The target is a bacterial MerR family transcriptional regulator.

Target sequence: MRRLRRAWSSRWSAASSQCCGSSCWARPSSRSSSRSTNLSTRTNARSPQTSFGDIDKPLYTISVAAEILETHPRTLMLYEDAQLLEPHRTATNRRRYSPRDIVKVQVIQNLTREKGVTLAGVRHILSLFEVMKRHRVEPPAELREVFDRYAQII

Starting binder sequence: PSREELDDAYEDLLDEAYRRFGPEAFMTEEGERRYFRFLIEVFEEMIRSGDPSWRDIMIFTLEQMSDSELERFFDIAMSYPIVRDAAHEIFQ

A model of the two together, with the target as the first chain:
Amino acid sequence: MRRLRRAWSSRWSAASSQCCGSSCWARPSSRSSSRSTNLSTRTNARSPQTSFGDIDKPLYTISVAAEILETHPRTLMLYEDAQLLEPHRTATNRRRYSPRDIVKVQVIQNLTREKGVTLAGVRHILSLFEVMKRHRVEPPAELREVFDRYAQII
Amino acid sequence: PSREELDDAYEDLLDEAYRRFGPEAFMTEEGERRYFRFLIEVFEEMIRSGDPSWRDIMIFTLEQMSDSELERFFDIAMSYPIVRDAAHEIFQ
Repeated sequence: MRRLRRAWSSRWSAASSQCCGSSCWARPSSRSSSRSTNLSTRTNARSPQTSFGDIDKPLYTISVAAEILETHPRTLMLYEDAQLLEPHRTATNRRRYSPRDIVKVQVIQNLTREKGVTLAGVRHILSLFEVMKRHRVEPPAELREVFDRYAQII
Repeated sequence: PSREELDDAYEDLLDEAYRRFGPEAFMTEEGERRYFRFLIEVFEEMIRSGDPSWRDIMIFTLEQMSDSELERFFDIAMSYPIVRDAAHEIFQ
């Protein structure tokens, strides 16, 4: 809420300074009393729940998963569209992300953000990681950390 | 509305935007403009119809944006009196 007020106040001030002529804005001073309209942004799900042993349990809504991953819900939908992610769907067609999905997205984020890989390239690299794990081949040194992370969930 | 109900409403908005505009809504600056105008249309309709959840849904949806996205959204919203005035009432 405070973040939204700050962003609005900045934009409102800029728009008000663009008035041409007298009394550009007749602002009615009708104010609503401050009531608790807190959105549930307090969901600070920590690390994925891989310590439970059921890494496939569909635990997280799209906004909670995005918060854990420090990304936007739109990004998770793009990964799904690119066929890199397939979250569980409830009977009402709602997305629920598992701890396995969280770790998979962390791997995708590392490859895109740190290694400069396109989403299409990520699909190929993950396929190669699966082959390397199956045949016990060591990855290149610069990929070892991300390979080890992905290998934990495959 | 509960957090789960707000998440569901937000997911519906994302799915509808994807259905209308495809993945470009999430990948390009022009797609973002289309998404923001779509959100403004939805908020206007909810306000006009007196939907009791419009305030909470609007706040929740905006909380999902980055600071830079909020700045760009509010720039666009200034041209839409219903949403502009609603934002002024909520965030002043």

The structures and binding effects described here, however plausible, are computed predictions and have not been measured.

## Step 1: binder Ala87

Compared with the starting design, which serves as the first reference, alanine 87 to methionine is predicted to bind equivalently. Both side chains rest against target Trp8 from the binder's sixth helix. The longer methionine finds no new partner, and contacts with target Arg3 and Ala15 lapse elsewhere. The reference stands.

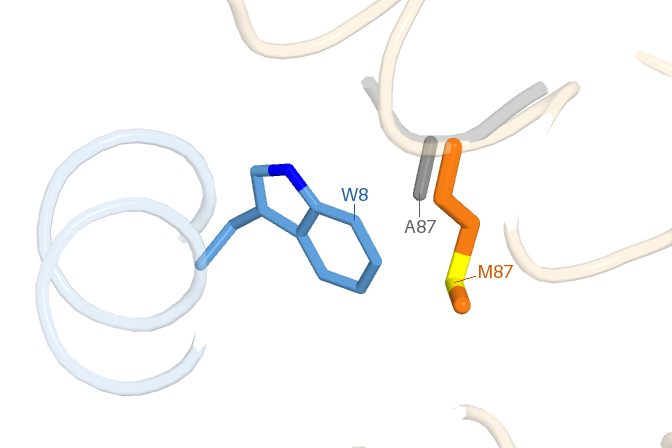
Alanine 87 to methionine beside target Trp8, with the old side chain in gray, the new one in orange and target residues in blue. Only one of the repeated predictions is pictured each time, with dashes for its possible hydrogen bonds; the text goes by what most predictions agree on, which may be fewer bonds.

## Step 2: binder Asp75

Introducing aspartate 75 to threonine leaves the predicted affinity about the same. In the fifth helix, aspartate lies against target Arg11 and forms a salt bridge with it, whereas threonine offers a hydrogen bond. The charge therefore seems dispensable, but the substitution brings no gain and is not retained.

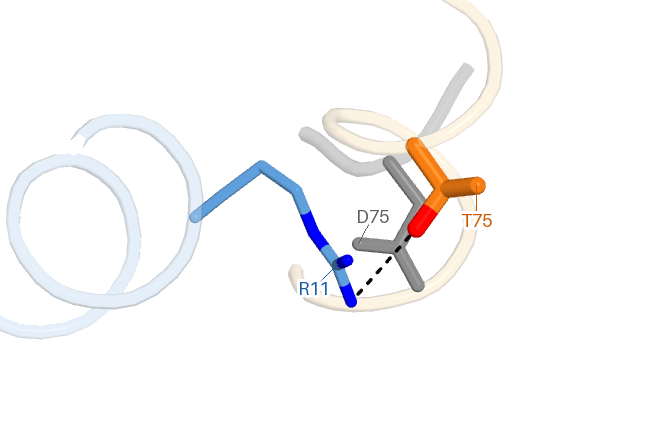
Aspartate 75 to threonine, with target Arg11.

## Step 3: binder Gln64

Once glutamine 64 to leucine is in the sequence, affinity is expected to be essentially unchanged. This fourth-helix position gives up a backbone hydrogen bond with target His72 and settles against target Ser63 instead. The exchange may simply balance out, and glutamine stays.

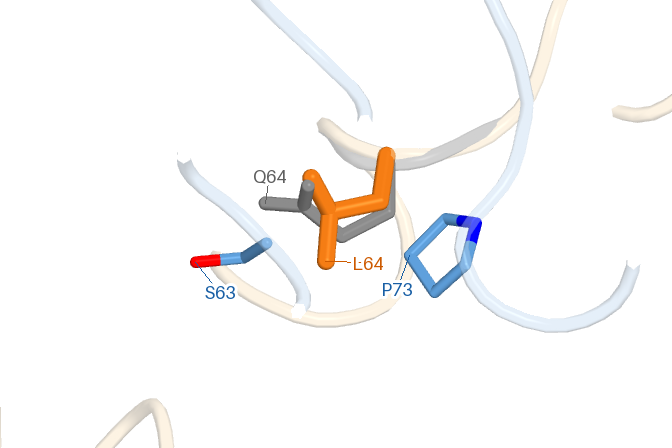
Glutamine 64 to leucine, with target Ser63 and Pro73.

## Step 4: binder Arg84

The substitution modeled here is arginine 84 to alanine, and it appears to leave binding unaffected. Arginine reaches from the sixth helix to target Trp12, while alanine only grazes target Trp8. Binder Met78 and His88 also cover Trp12, which may make the arginine redundant. The reference is kept.

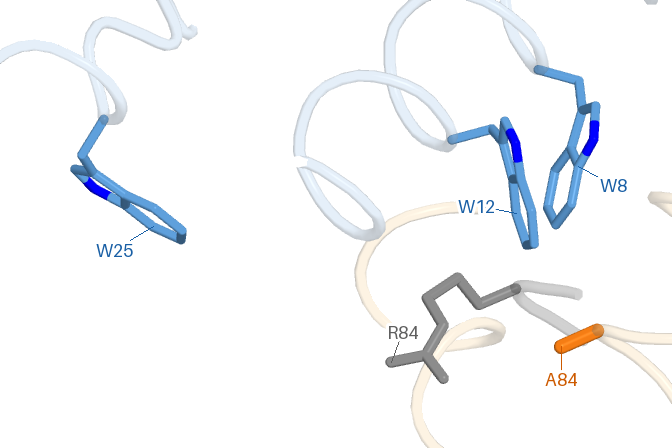
Arginine 84 to alanine, with target Trp8, Trp12 and Trp25.

## Step 5: binder Glu71

Against the reference, glutamate 71 to aspartate is computed to be equivalent. Glutamate, in the fifth helix, scarcely reaches target Arg11, but the shorter aspartate forms a salt bridge with it. Binder Phe26 meanwhile loses touch with target Leu78. Arg11 already has an acidic partner in binder Asp75, so another may add little, and the substitution is set aside.

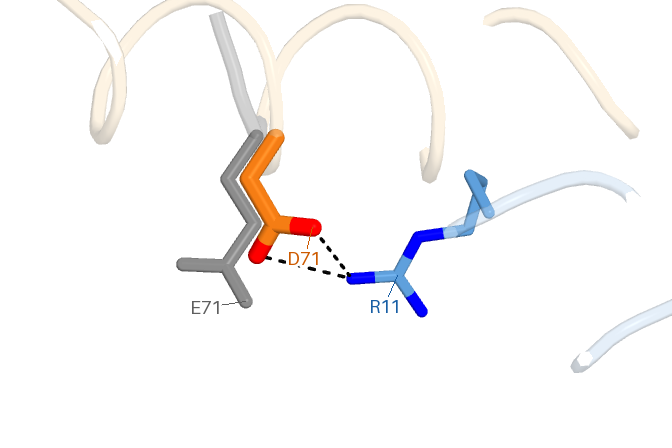
Glutamate 71 to aspartate, with target Arg11.

## Step 6: binder Glu11

Introducing glutamate 11 to tryptophan decreases the predicted affinity. From the first helix, glutamate lies along target Arg94 and Arg95, engaging the latter through a salt bridge and a hydrogen bond to its backbone. Tryptophan cannot supply the charge, and the binder adopts a different pose, with the indole against target Pro58, His88, Thr90 and Arg96. The acid probably helps fix the original arrangement, and it is retained.

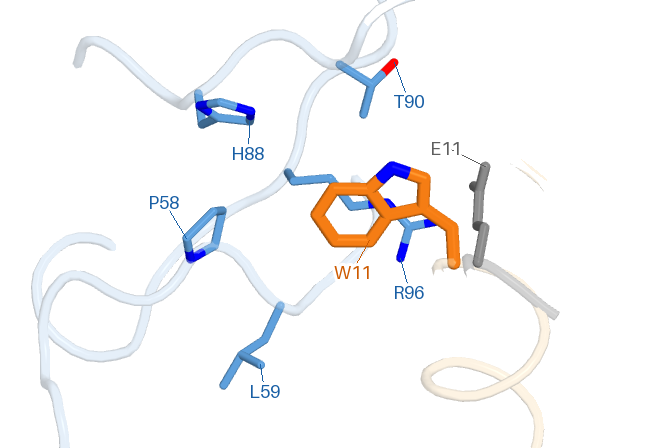
Glutamate 11 to tryptophan, with the old binder laid onto the new pose and target Pro58, Leu59, His88, Thr90 and Arg96 drawn.

## Step 7: binder Asp7

With aspartate 7 to asparagine in the sequence, affinity is expected to be higher. Aspartate, in the first helix, hydrogen-bonds to target Thr61 and Ser63. Asparagine stays against Thr61 and bonds to both the side chain and the backbone of Ser63, while binder Arg3 loses its own bond to that serine. An amide can donate as well as accept hydrogen bonds and costs less to bury than a carboxylate, which may suit this uncharged polar site. This design becomes the reference.

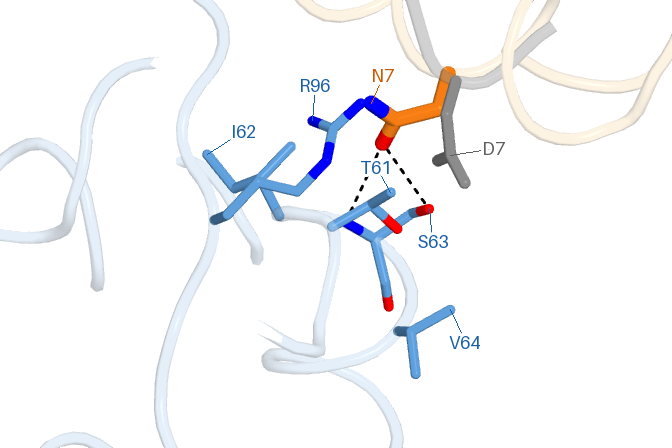
Aspartate 7 to asparagine, with target Thr61, Ile62, Ser63, Val64 and Arg96.

## Step 8: binder Ala87

Modeling alanine 87 to phenylalanine suggests that binding is unaffected. The ring meets target Trp8, as alanine does, and elsewhere binder Leu14 gains contact with target Arg74 and binder Arg84 with Trp8. As with methionine, extra bulk seems to be accommodated without reward, so alanine remains.

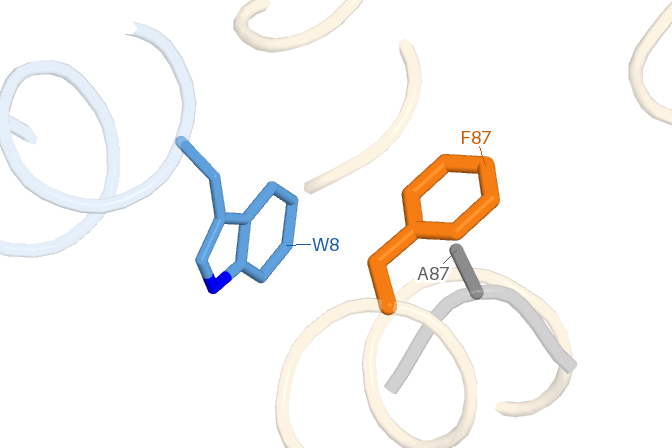
Alanine 87 to phenylalanine, with target Trp8.

## Step 9: binder Phe74

Relative to the reference, phenylalanine 74 to valine is predicted to bind worse. The ring extends from the fifth helix across target Ala7, Trp8 and Arg11. Valine keeps Trp8 and Arg11 but misses Ala7, and binder Met78 loses target Ala15. The small branched side chain probably underfills this stretch of the target helix. Phenylalanine is kept.

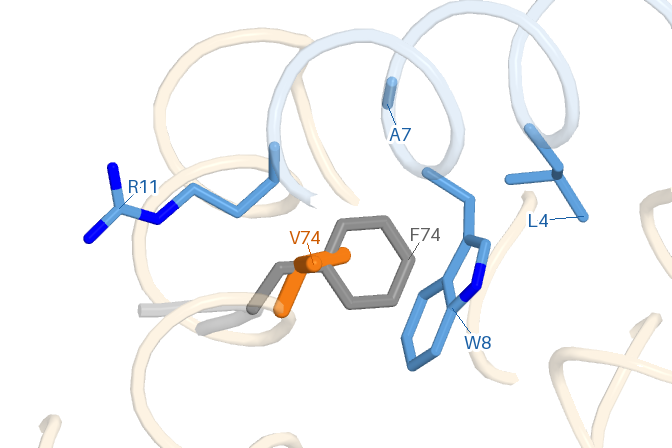
Phenylalanine 74 to valine, with target Leu4, Ala7, Trp8 and Arg11.

## Step 10: binder Asn7

Introducing asparagine 7 to alanine sharply decreases the predicted affinity. The hydrogen bonds to target Ser63 and the contact with target Thr61 disappear, leaving alanine with no stable partner. A new contact between binder Leu14 and target Pro73 does not compensate. Since alanine also lacks a charge, the advantage of asparagine over aspartate likely depends on its hydrogen bonding as well as its neutrality. Asparagine stays.

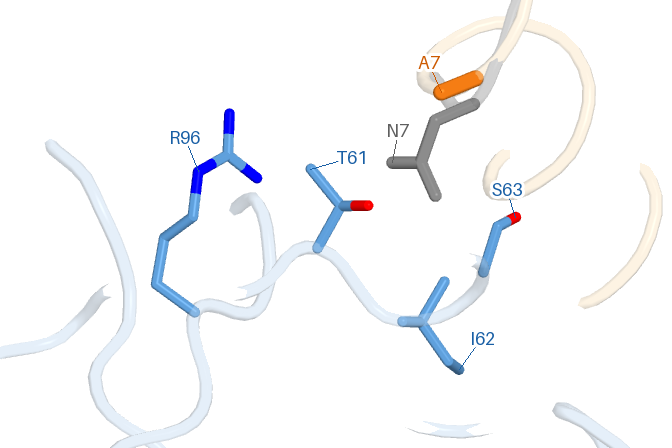
Asparagine 7 to alanine, with target Thr61, Ile62, Ser63 and Arg96.

## Step 11: binder Phe91

Once phenylalanine 91 to lysine is present, affinity is expected to be lower. Near the end of the sixth helix, phenylalanine nestles among target Met1, Leu4, Arg5 and Trp8, whereas lysine holds none of them steadily. The pose shifts, separating binder Ile59 from Met1 and binder Leu62 from Leu4, and breaking the salt bridge between binder Arg3 and target Glu67. A positive charge appears ill suited to a hydrophobic patch bordered by arginine, and the substitution is dropped.

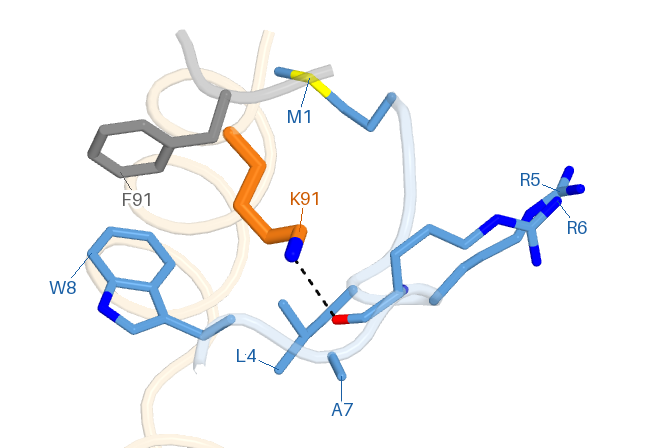
Phenylalanine 91 to lysine, with target Met1, Leu4, Arg5, Arg6, Ala7 and Trp8.

## Step 12: binder Met27

In this case the model carries methionine 27 to serine, which appears to enhance binding. Methionine, in the second helix, leans on target Leu78, which serine only brushes, while binder Pro23 comes into contact with target Asp81. A smaller residue may let this helix seat differently, although the contacts do not clearly explain the gain. Ser27 joins Asn7 in the new reference.

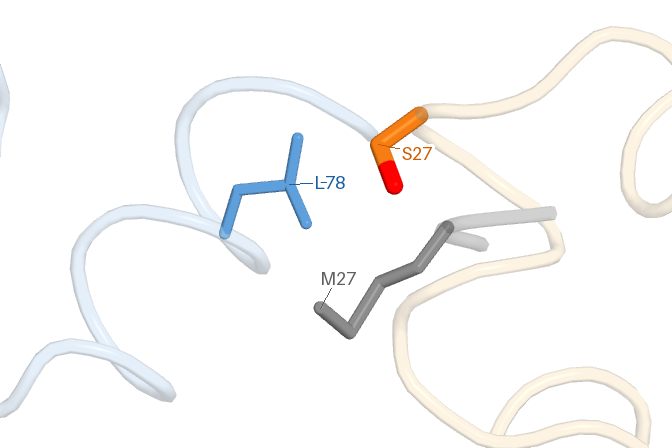
Methionine 27 to serine, with target Leu78.

## Step 13: binder Pro23

Set against that reference, proline 23 to isoleucine is computed to be better. Proline touches only target Asp81, but isoleucine also reaches target Leu78, plausibly supplying hydrophobic cover from a turn earlier in the helix than the former Met27. Binder Ser66 gains contact with target His72, as binder Gln64 loses its backbone bond there. Binder Phe26 also releases Leu78, and binder Asp67 no longer lies against target Arg3. Given these rearrangements, the new packing may be only part of the cause. Ile23 is carried forward with Asn7 and Ser27.

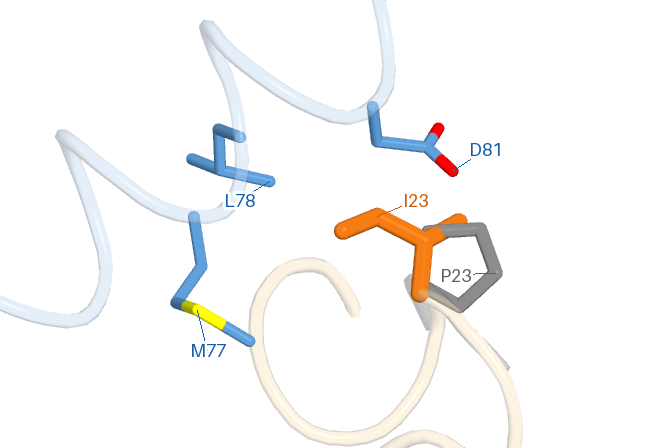
Proline 23 to isoleucine, with target Met77, Leu78 and Asp81.

## Step 14: binder Asp75

Introducing aspartate 75 to tyrosine leaves the predicted affinity essentially unchanged. Tyrosine lies against target Arg11 but gives up the salt bridge. Together with the threonine result, this suggests that acidic, small polar and aromatic side chains serve about equally here. The reference keeps aspartate.

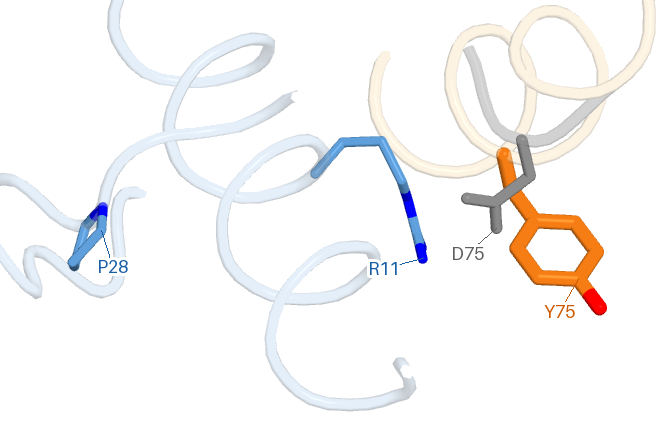
Aspartate 75 to tyrosine, with target Arg11 and Pro28.

## Step 15: binder Glu11

With glutamate 11 to isoleucine in place, affinity is expected to be much lower. Isoleucine preserves the contact with target Ile62 and adds target Pro73, but abandons target Arg94 and Arg95, including the salt bridge and backbone hydrogen bond. Along the same helix, binder Arg3, Glu4 and Asn7 lose polar links to target Glu67, Arg96 and Thr61, respectively. Small gains elsewhere, at target Arg74 and Arg3, do not offset this. As with tryptophan, hydrophobic contact seems unable to replace an acid that supports a wider polar network, and glutamate stays.

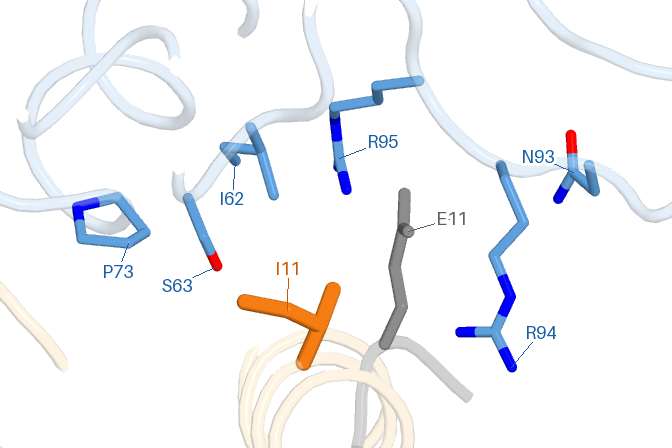
Glutamate 11 to isoleucine, with target Ile62, Ser63, Pro73, Asn93, Arg94 and Arg95.

## Step 16: binder Phe91

Here the modeled substitution is phenylalanine 91 to leucine, and binding appears unaffected. Leucine maintains the contacts with target Met1, Leu4, Arg5 and Trp8, and binder His88 gains a hydrogen bond to Trp8. Read alongside the lysine result, this suggests a need for hydrophobic bulk that does not have to be aromatic. The reference is unchanged.

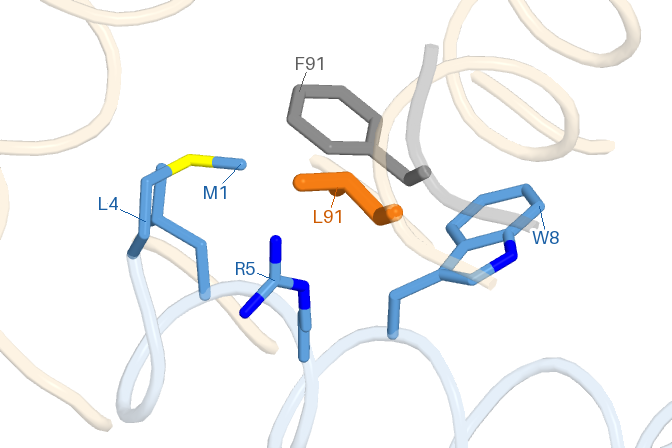
Phenylalanine 91 to leucine, with target Met1, Leu4, Arg5 and Trp8.

## Step 17: binder Leu62

Leucine 62 to glutamate is predicted to be equivalent to the reference. Either residue contacts target Leu4 from the fourth helix, glutamate perhaps through its methylene groups. Elsewhere, binder Glu71 comes to rest against target Arg11 and binder Arg84 against target Trp8. The position seems to tolerate a charge without benefiting, so leucine is kept.

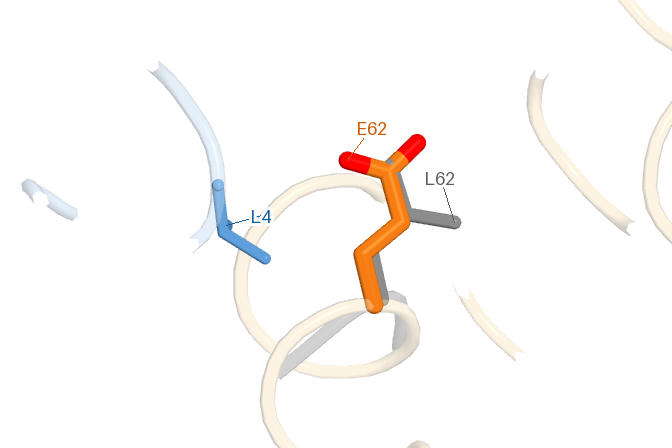
Leucine 62 to glutamate, with target Leu4.

## Step 18: binder Arg3

Introducing arginine 3 to glycine leaves the predicted affinity about where it was. The salt bridge to target Glu67 is lost, and glycine makes no lasting contact. An ion pair at the very start of the first helix may be too exposed to contribute much. The substitution is not adopted.

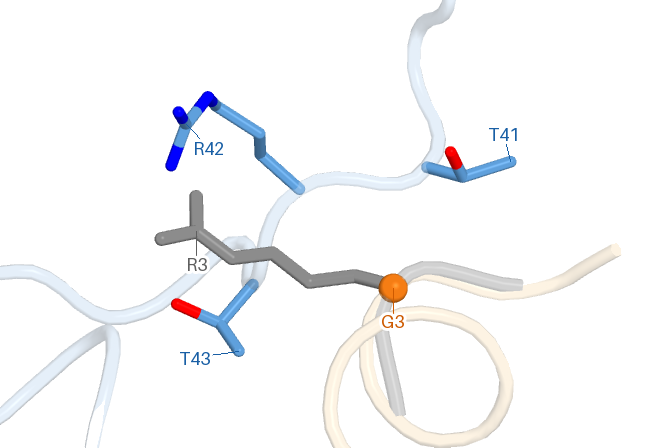
Arginine 3 to glycine, with the old binder laid onto the new pose and target Thr41, Arg42 and Thr43 drawn.

## The final design and what the target favors

The best design is the reference from step 13, which combines aspartate 7 to asparagine, methionine 27 to serine and proline 23 to isoleucine. It is predicted to bind far better than the starting design, with a confidently modeled interface.

Final binder sequence: PSREELNDAYEDLLDEAYRRFGIEAFSTEEGERRYFRFLIEVFEEMIRSGDPSWRDIMIFTLEQMSDSELERFFDIAMSYPIVRDAAHEIFQ

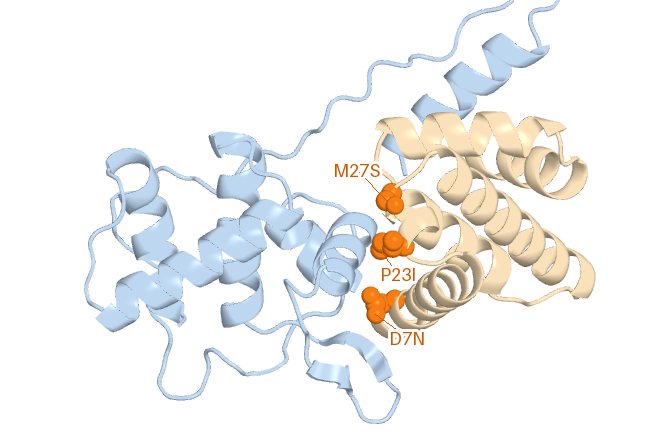
The final complex, with the target in pale blue, the binder in pale orange and the side chains that differ from the start as orange spheres.

The predictions favor a polar first helix, with asparagine at binder position 7 bonding to target Thr61 and Ser63, and glutamate at position 11 engaging target Arg95. Binder Glu4, Asp8, Asp12 and Asp15 also pair with the target's run of Arg94, Arg95 and Arg96, although none is varied here. In the second helix, the preferred combination is isoleucine at 23, against target Leu78 and Asp81, with a small serine at 27.

Along the target's N-terminal helix, the models favor hydrophobic bulk: phenylalanine at binder position 74, and phenylalanine or leucine at 91. Binder positions 3, 62, 64, 71, 75, 84 and 87 accept the substitutions tried without a clear change in predicted affinity. The changes the predictions advise against are shrinking Phe74 to valine, placing lysine at 91, removing the hydrogen-bonding side chain at 7, and exchanging Glu11 for a hydrophobic residue.